Scientist: The target is an adhesin from Jiulongibacter sediminis, possibly a single domain of it: MVSFTETAKKKILEALSQPGISESYALRLGLSGGACAGKYIIGFDQKAADDDKYFIDGIPVIIAKKHLMYLMGKKVDYKTENNESFFGIE

The starting minibinder is: GPKRPLDVRMFVTLPSDPSARNEIEVLLIFENSKGRERRLTAIATVNPADPEAVEIRLLSVEGEGEEEDEEVRELIRRALEIGRNIARVFLSPN

In silico complex, binder last:
């Protein structure tokens, strides 16, 4: 299943706690659509019928069923390099 | 409080261009009180003069109605505030 580093977990939980994000939201992990080279998507969304919901390291996570096989075993990290910060999925 | 949080869907695309690492594209999707969907596309960037400050620039607004009435204007303002707060979390080094 997907795993999270401590830095990624902290950033995601902080984002989920921001004003305006309802309690029904979870972290959506996915892939962007078919015409483009696959890009990972990190975002916030509500569960839909074609999603499965997980609770991983205290994080509510939703993943569309069709995306799950491409996310299995991936690690989400939050890195800071050269004064720039970003999420990576590898 | 008496005002519920804005119900919003947000998508953040990971940068595919190394020169754009300090930029995040944010898609925000929300509905007004009548259930009409609006979609905002914005770019959030770190202010070079203040690394903890995040600027957000609206690129487009799509959905019902071209003219902005007071309700739509308020929803756009709130949605952009949410986007800025999230982008600050994602772009902040700490």
């Amino acid at each position: 299943m997907v795993s999270f580093t401590e830095t990624a977990k902290k950033k995601i939980l902080e984002a989920l706690s921001q004003p305006g994000i309802s309690e029904s939201y979870a972290l959506r992990l996915g892939l962007s659509g078919g015409a483009c080279a696959g890009k990972y998507i990190i975002g916030f969304d509500q569960k839909a019928a074609d999603d499965d919901k997980y609770f991983i390291d205290g994080i509510p996570v939703i993943i569309a069923k069709k995306h799950l096989m491409y996310l299995m075993g991936k690690k989400v990290d939050y890195k800071t390099e050269n004064n720039e910060s970003f999420f990576g999925i590898e | 409080g008496p005002k519920r949080p804005l119900d919003v869907r947000m998508f953040v695309t990971l940068p595919s261009d190394p020169s754009a690492r300090n930029e995040i594209e944010v898609l925000l999707i929300f509905e007004n009180s009548k259930g009409r969907e609006r979609r905002l596309t914005a770019i959030a960037t770190v202010n070079p003069a203040d690394p903890e400050a995040v600027e957000i620039r609206l690129l487009s607004v799509e959905g019902e109605g071209e003219e902005e009435d007071e309700e739509v204007r308020e929803l756009i303002r709130r949605a952009l505030e949410i986007g800025r707060n999230i982008a600050r979390v994602f772009l902040s080094p700490n």

Where do they meet?

Colleague: The binder's first strand runs along target Ile42 to Asp45. Its helix rests against target Ala15, Gln18, Ile21 and Phe44, and a loop reaches target Phe86 and Phe87. However plausible, all these structures and binding effects are computed, not measured.

Scientist: How would you classify the effect of mutating binder phenylalanine 90 to leucine?

Colleague: Predicted binding increases, and this becomes the baseline. Both residues sit on the helix against target Ala15, Phe44 and Phe87, although a backbone hydrogen bond to target Tyr78 disappears. The smaller, more flexible leucine may fit this hydrophobic patch more comfortably.

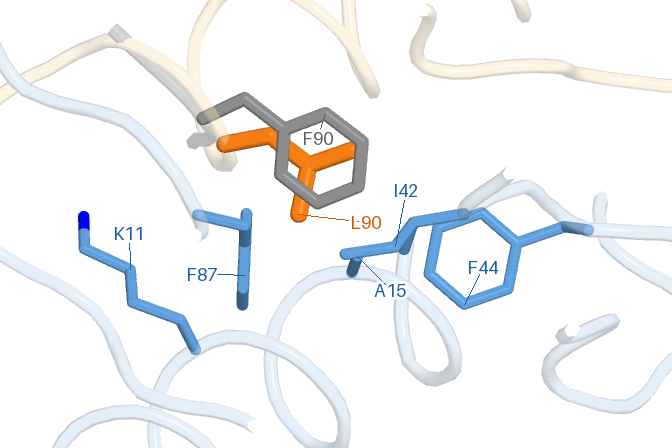
Phenylalanine 90 to leucine, with the old side chain gray, the new one orange, and target residues including Ala15, Phe44 and Phe87 blue. These views use one predicted model apiece and draw its polar contacts as dashes; the text follows the consensus of the predictions, so the two can differ.

Scientist: Does valine 8 to glycine, together with valine 89 to tyrosine, hurt binding?

Colleague: Yes, predicted binding suffers badly. Binder Val8 made a backbone hydrogen bond to target Tyr25, while binder Val89 lay against target Glu14, Ala15 and Gln18. The variant cannot be placed reliably. Glycine may loosen the strand, or tyrosine may crowd the target's helix.

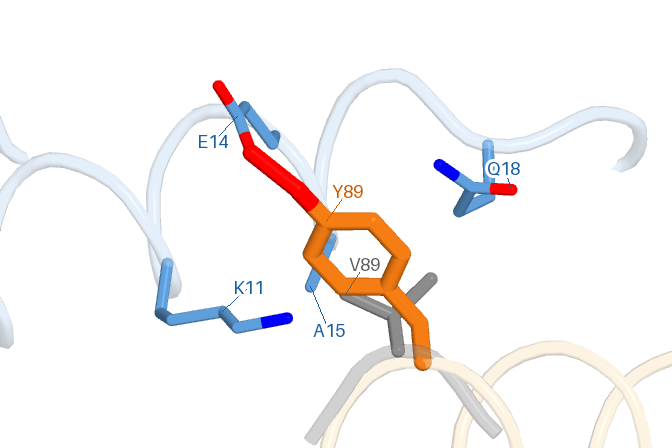
Valine 89 to tyrosine, near target Lys11, Glu14, Ala15 and Gln18.

Scientist: Is a variant with valine 8 to lysine and leucine 14 to glutamine predicted to bind more strongly?

Colleague: Yes, it appears stronger, and both mutations join the baseline. Lysine keeps the backbone bond to target Tyr25. In the loop, glutamine trades leucine's packing against target Tyr40, Ile42, Phe87 and Ile89 for contact with Phe86 and hydrogen bonds to the Ser85 and Phe87 backbone. Strand pairing also changes, and this comparison alone cannot credit either mutation.

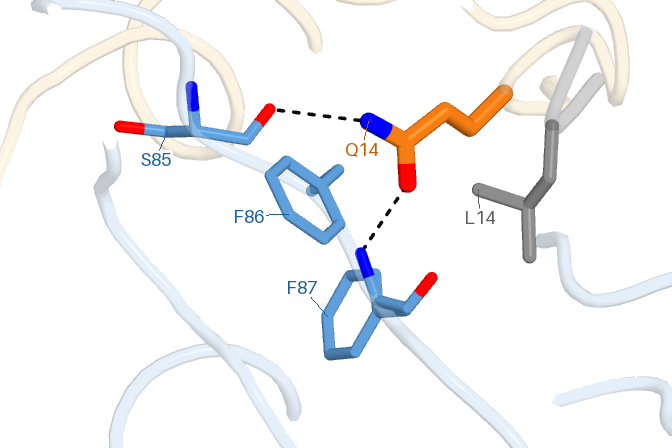
Leucine 14 to glutamine, with the old binder overlaid on the new pose, near target Ser85, Phe86 and Phe87.

Scientist: Does asparagine 94 to tyrosine gain or lose affinity against that baseline?

Colleague: Neither; predicted affinity is about the same, so asparagine stays. The binder's last residue goes from grazing target Lys11 to resting on target Thr7. A contact at a potentially mobile chain end may be worth little.

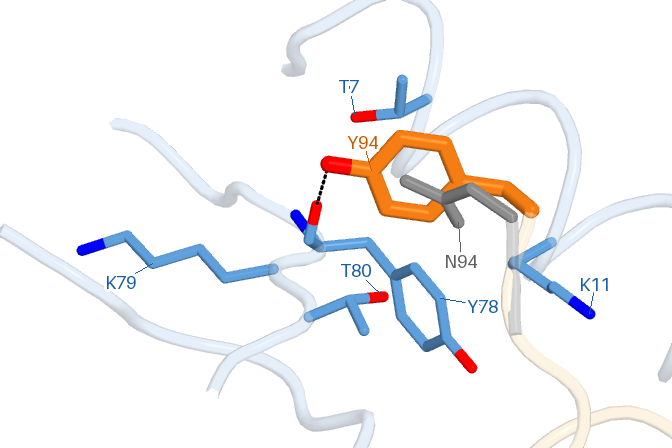
Asparagine 94 to tyrosine, near target Thr7 and Lys11.

Scientist: Classify the effect of phenylalanine 11 to aspartate.

Colleague: Predicted binding decreases sharply. This strand phenylalanine covered target Arg28, Ile41, Gly43 and Asp45, and with aspartate no dependable arrangement emerges. Losing the ring and bringing negative charge near target Asp45 could both contribute.

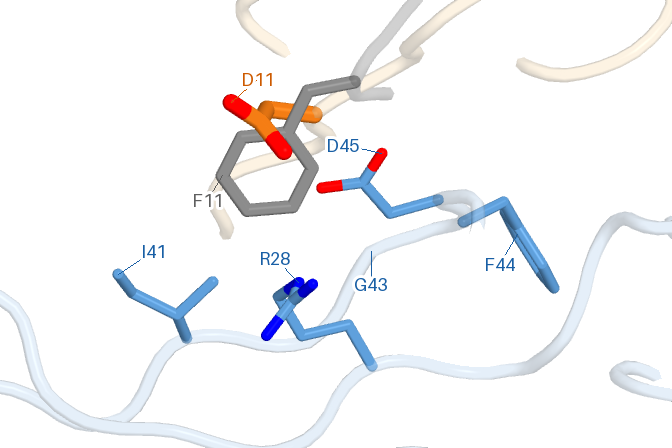
Phenylalanine 11 to aspartate, near target Arg28, Ile41, Gly43 and Asp45.

Scientist: Does it hurt to combine phenylalanine 11 to tyrosine with leucine 90 to phenylalanine?

Colleague: Yes, modelled binding weakens. Of the old ring's target partners, tyrosine keeps only Asp45, and binder Val12 loses its backbone bond to target Phe44. Binder Phe90 adds contact with target Ala15, but leucine was preferred there earlier, so tyrosine cannot take all the blame with any certainty.

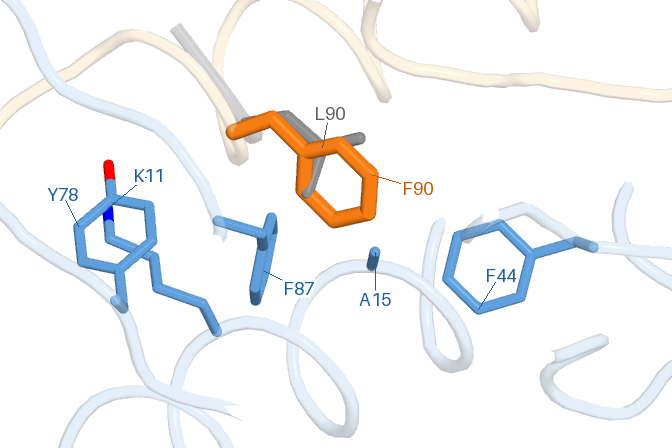
Leucine 90 to phenylalanine, near target Ala15, Phe44 and Phe87.

Scientist: Is the glutamine 14 to leucine variant expected to bind more strongly?

Colleague: Yes, it appears to, and it becomes the baseline. Glutamine's hydrogen bonds give way to packing against target Ile42, Gly43, Phe44 and Phe87, plus a backbone bond with Ile42. Binder Pro15 also settles onto target Ser85 and Phe86. This largely nonpolar surface probably suits leucine better than an amide.

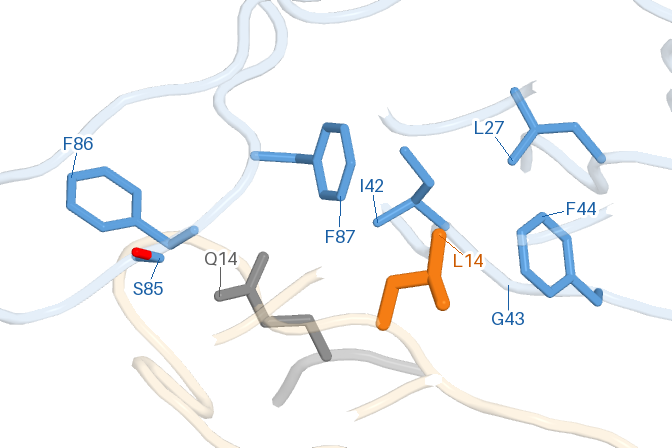
Glutamine 14 to leucine, near target Ile42, Gly43, Phe44 and Phe87.

Scientist: Explain whether serine 16 to aspartate gains or loses affinity.

Colleague: It loses a great deal of predicted affinity. Either loop residue only brushes the target around Ile42 and Phe87, but binder Phe11 now loses contact with target Gly43 and Phe44. A charge beside hydrophobic residues may shift the binder, and new contacts near its amino terminus apparently fail to compensate.

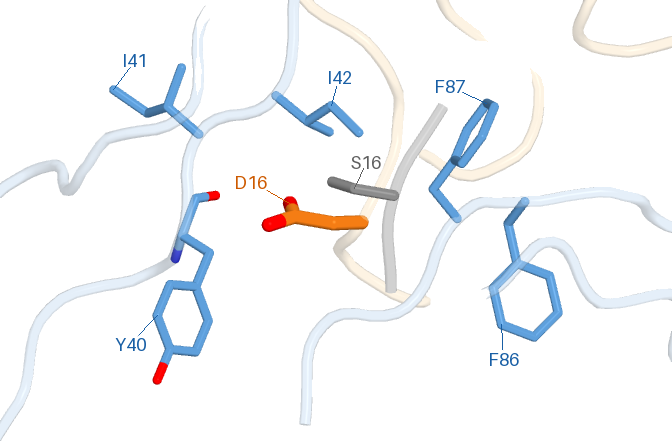
Serine 16 to aspartate, near target Tyr40, Ile42 and Phe87.

Scientist: With leucine 91 to asparagine, is binding increased, decreased or unchanged?

Colleague: Essentially unchanged in the prediction, so leucine stays. This helix position goes from skimming target Ser85 to skimming target Tyr78, with contacts gained and lost elsewhere. It seems peripheral enough to tolerate a polar residue.

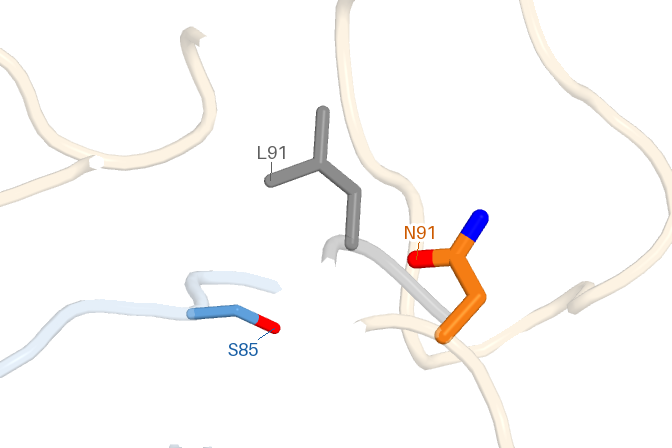
Leucine 91 to asparagine, near target Ser85.

Scientist: Does methionine 10 to valine hurt?

Colleague: Yes, computed binding is weaker. This strand residue still touches target Tyr25 but loses its backbone hydrogen bond there, and some loop and helix contacts go too. Short, branched valine may lack methionine's reach and flexibility.

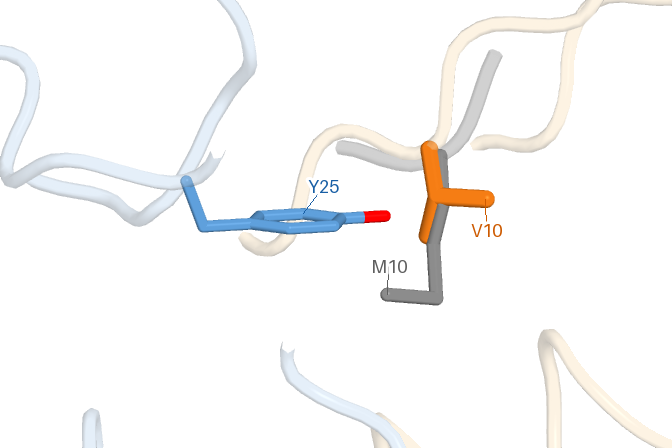
Methionine 10 to valine, near target Tyr25.

Scientist: Is methionine 10 to valine plus arginine 36 to glutamate predicted to strengthen binding?

Colleague: No, it appears far weaker than the baseline. Valine keeps both interactions with target Tyr25 this time, but binder Val12 loses its backbone bond to target Phe44. Since valine alone costs less, glutamate probably adds harm. Neither residue at position 36, on the binder's third strand, steadily touches the target, so direct contacts don't explain why.

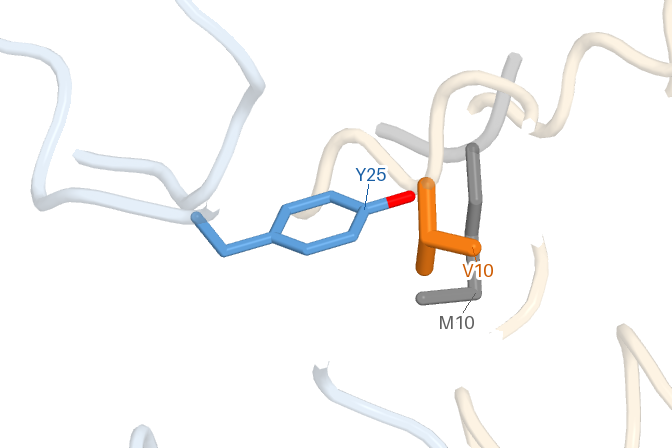
Methionine 10 to valine in the double variant, near target Tyr25.

Scientist: Does phenylalanine 11 to tryptophan gain or lose affinity?

Colleague: It loses heavily in the prediction. Tryptophan keeps target Arg28, Gly43, Phe44 and Asp45 and adds Ile41, yet binder Pro15 and Asp17 lose contacts along target Phe86 and Phe87. The larger ring may fit at the neighboring loop's expense.

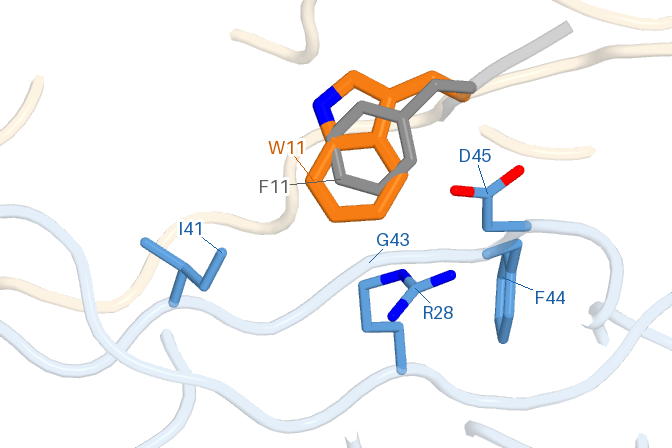
Phenylalanine 11 to tryptophan, near target Arg28, Ile41, Phe44 and Asp45.

Scientist: How do you classify proline 48 to serine?

Colleague: Predicted binding decreases. Neither loop residue has a lasting target contact, though binder Pro15 stops packing against target Phe87. Proline's rigidity may help shape the binder, but the contacts leave the cause open.

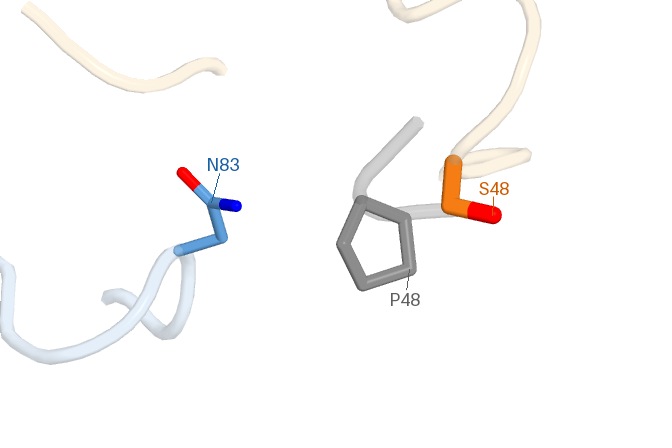
Proline 48 to serine, with target Asn83.

Scientist: Does leucine 14 to phenylalanine hurt binding?

Colleague: No, predicted binding is essentially unchanged, and the baseline keeps leucine. The ring retains leucine's target partners and adds Leu27, while nearby binder residues gain some contacts and lose others. There seems to be room for extra bulk, without a net reward.

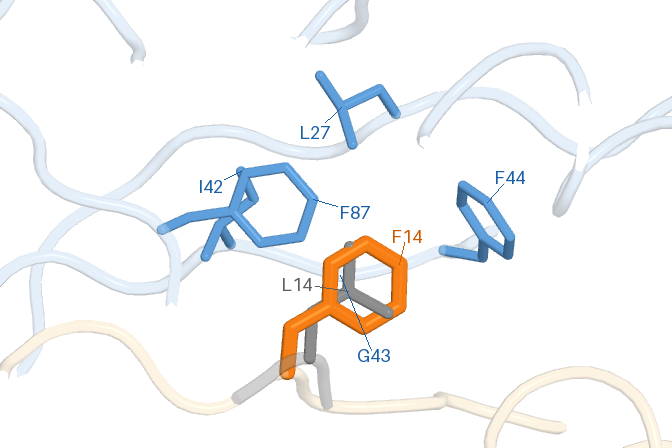
Leucine 14 to phenylalanine, near target Leu27, Ile42, Phe44 and Phe87.

Scientist: Is the leucine 14 to isoleucine variant predicted to bind more strongly?

Colleague: No, it appears much weaker. Isoleucine keeps target Ile42, Phe44 and Phe87 but misses Gly43, and binder Pro15 loses its packing along target Ser85 to Phe87. Unlike leucine and phenylalanine, isoleucine branches right beside the backbone, which may distort this loop.

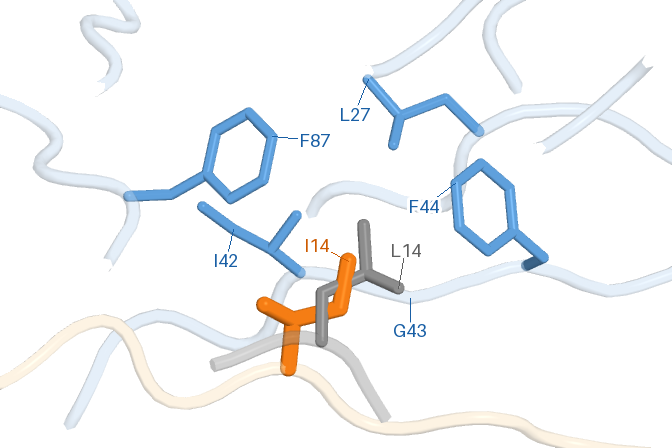
Leucine 14 to isoleucine, near target Ile42, Gly43, Phe44 and Phe87.

Scientist: Explain whether lysine 8 to valine with isoleucine 86 to valine gains or loses affinity.

Colleague: It loses substantially in computed affinity. Binder position 8 swaps a faint contact with target Gln46 for a backbone bond to target Tyr25. On the helix, the shorter binder Val86 keeps target Phe44 but exchanges Ile21 for Gln18. Reduced hydrophobic packing could matter, though either mutation may be responsible.

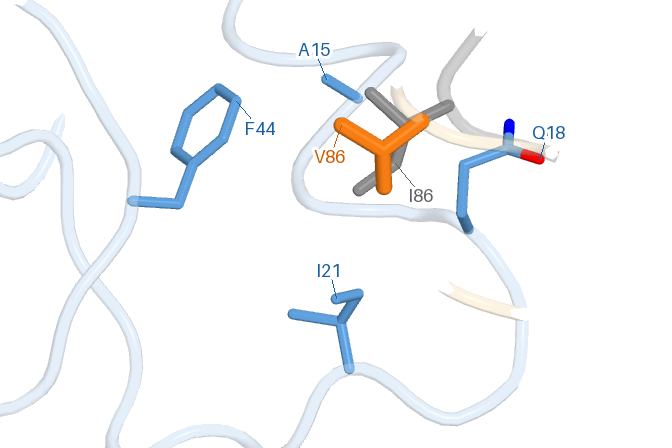
Isoleucine 86 to valine, near target Gln18, Ile21 and Phe44.

Scientist: Classify the effect of methionine 10 to leucine.

Colleague: Predicted binding decreases greatly. Leucine preserves the packing and backbone bond with target Tyr25, but binder Phe11 loses target Gly43, and binder Pro15 loses packing against target Ser85 and Phe87. As with valine, a branched side chain may adapt less well than methionine, though the local contacts don't show it.

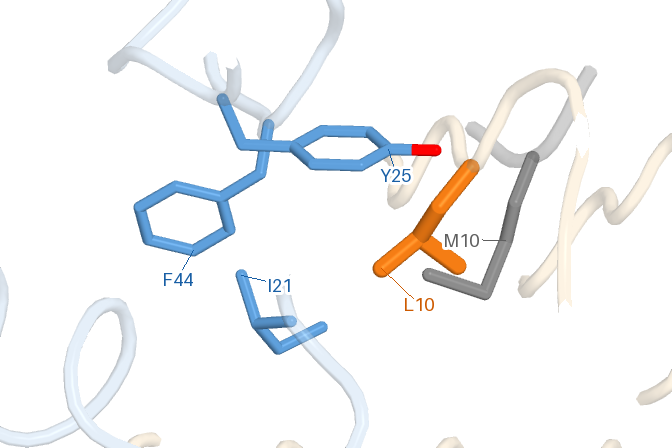
Methionine 10 to leucine, near target Ile21, Tyr25 and Phe44.

Scientist: Which design comes out best overall?

Colleague: The baseline carrying valine 8 to lysine and phenylalanine 90 to leucine: GPKRPLDKRMFVTLPSDPSARNEIEVLLIFENSKGRERRLTAIATVNPADPEAVEIRLLSVEGEGEEEDEEVRELIRRALEIGRNIARVLLSPN

It is predicted to bind far better than the start, with a confidently modelled interface. With Leu14 restored, only Lys8 separates this binder from the first improved variant. That implies lysine helps, although its slight target contact doesn't explain how.

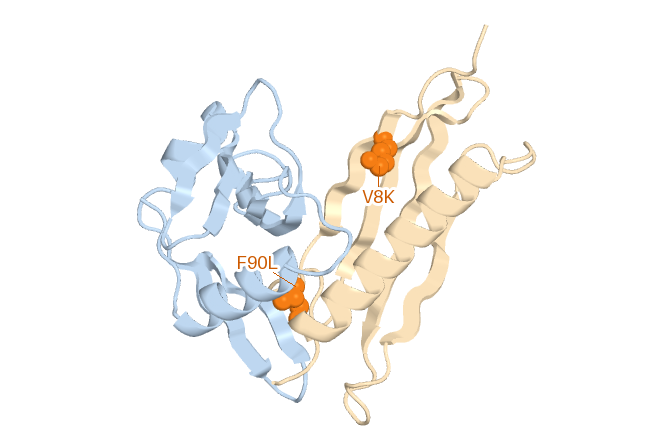
The final complex, with the target pale blue, the binder pale orange, and the changed side chains, Lys8 and Leu90, as orange spheres.

Scientist: So what does this target want from a binder?

Colleague: The predictions favor backbone pairing with target Ile42 and Phe44, supplied by binder Val12 and Leu14 and surrounded by well-fitted hydrophobic side chains. On the binder's strand, that means flexible Met10 against target Tyr25 and a plain phenyl ring at 11 over target Arg28 and Gly43. Binder position 14 takes leucine or phenylalanine, while Pro15 and Asp17 hold the loop against target Phe86 and Phe87.

On the binder's helix, they favor leucine at 90 and keeping Ile86 and Val89, though those two change only in double variants. Binder Arg9 forms a salt bridge with target Asp45, and binder Arg21 with target Glu81 and Glu84, but their value is untested.

The predictions also favor retaining binder Lys8, Arg36 and Pro48. They argue against valine or leucine at 10, aspartate or tryptophan at 11, glutamine or isoleucine at 14, and aspartate at 16. Shape appears to matter alongside hydrophobicity, since a side chain can keep its own contacts while its neighbors lose theirs.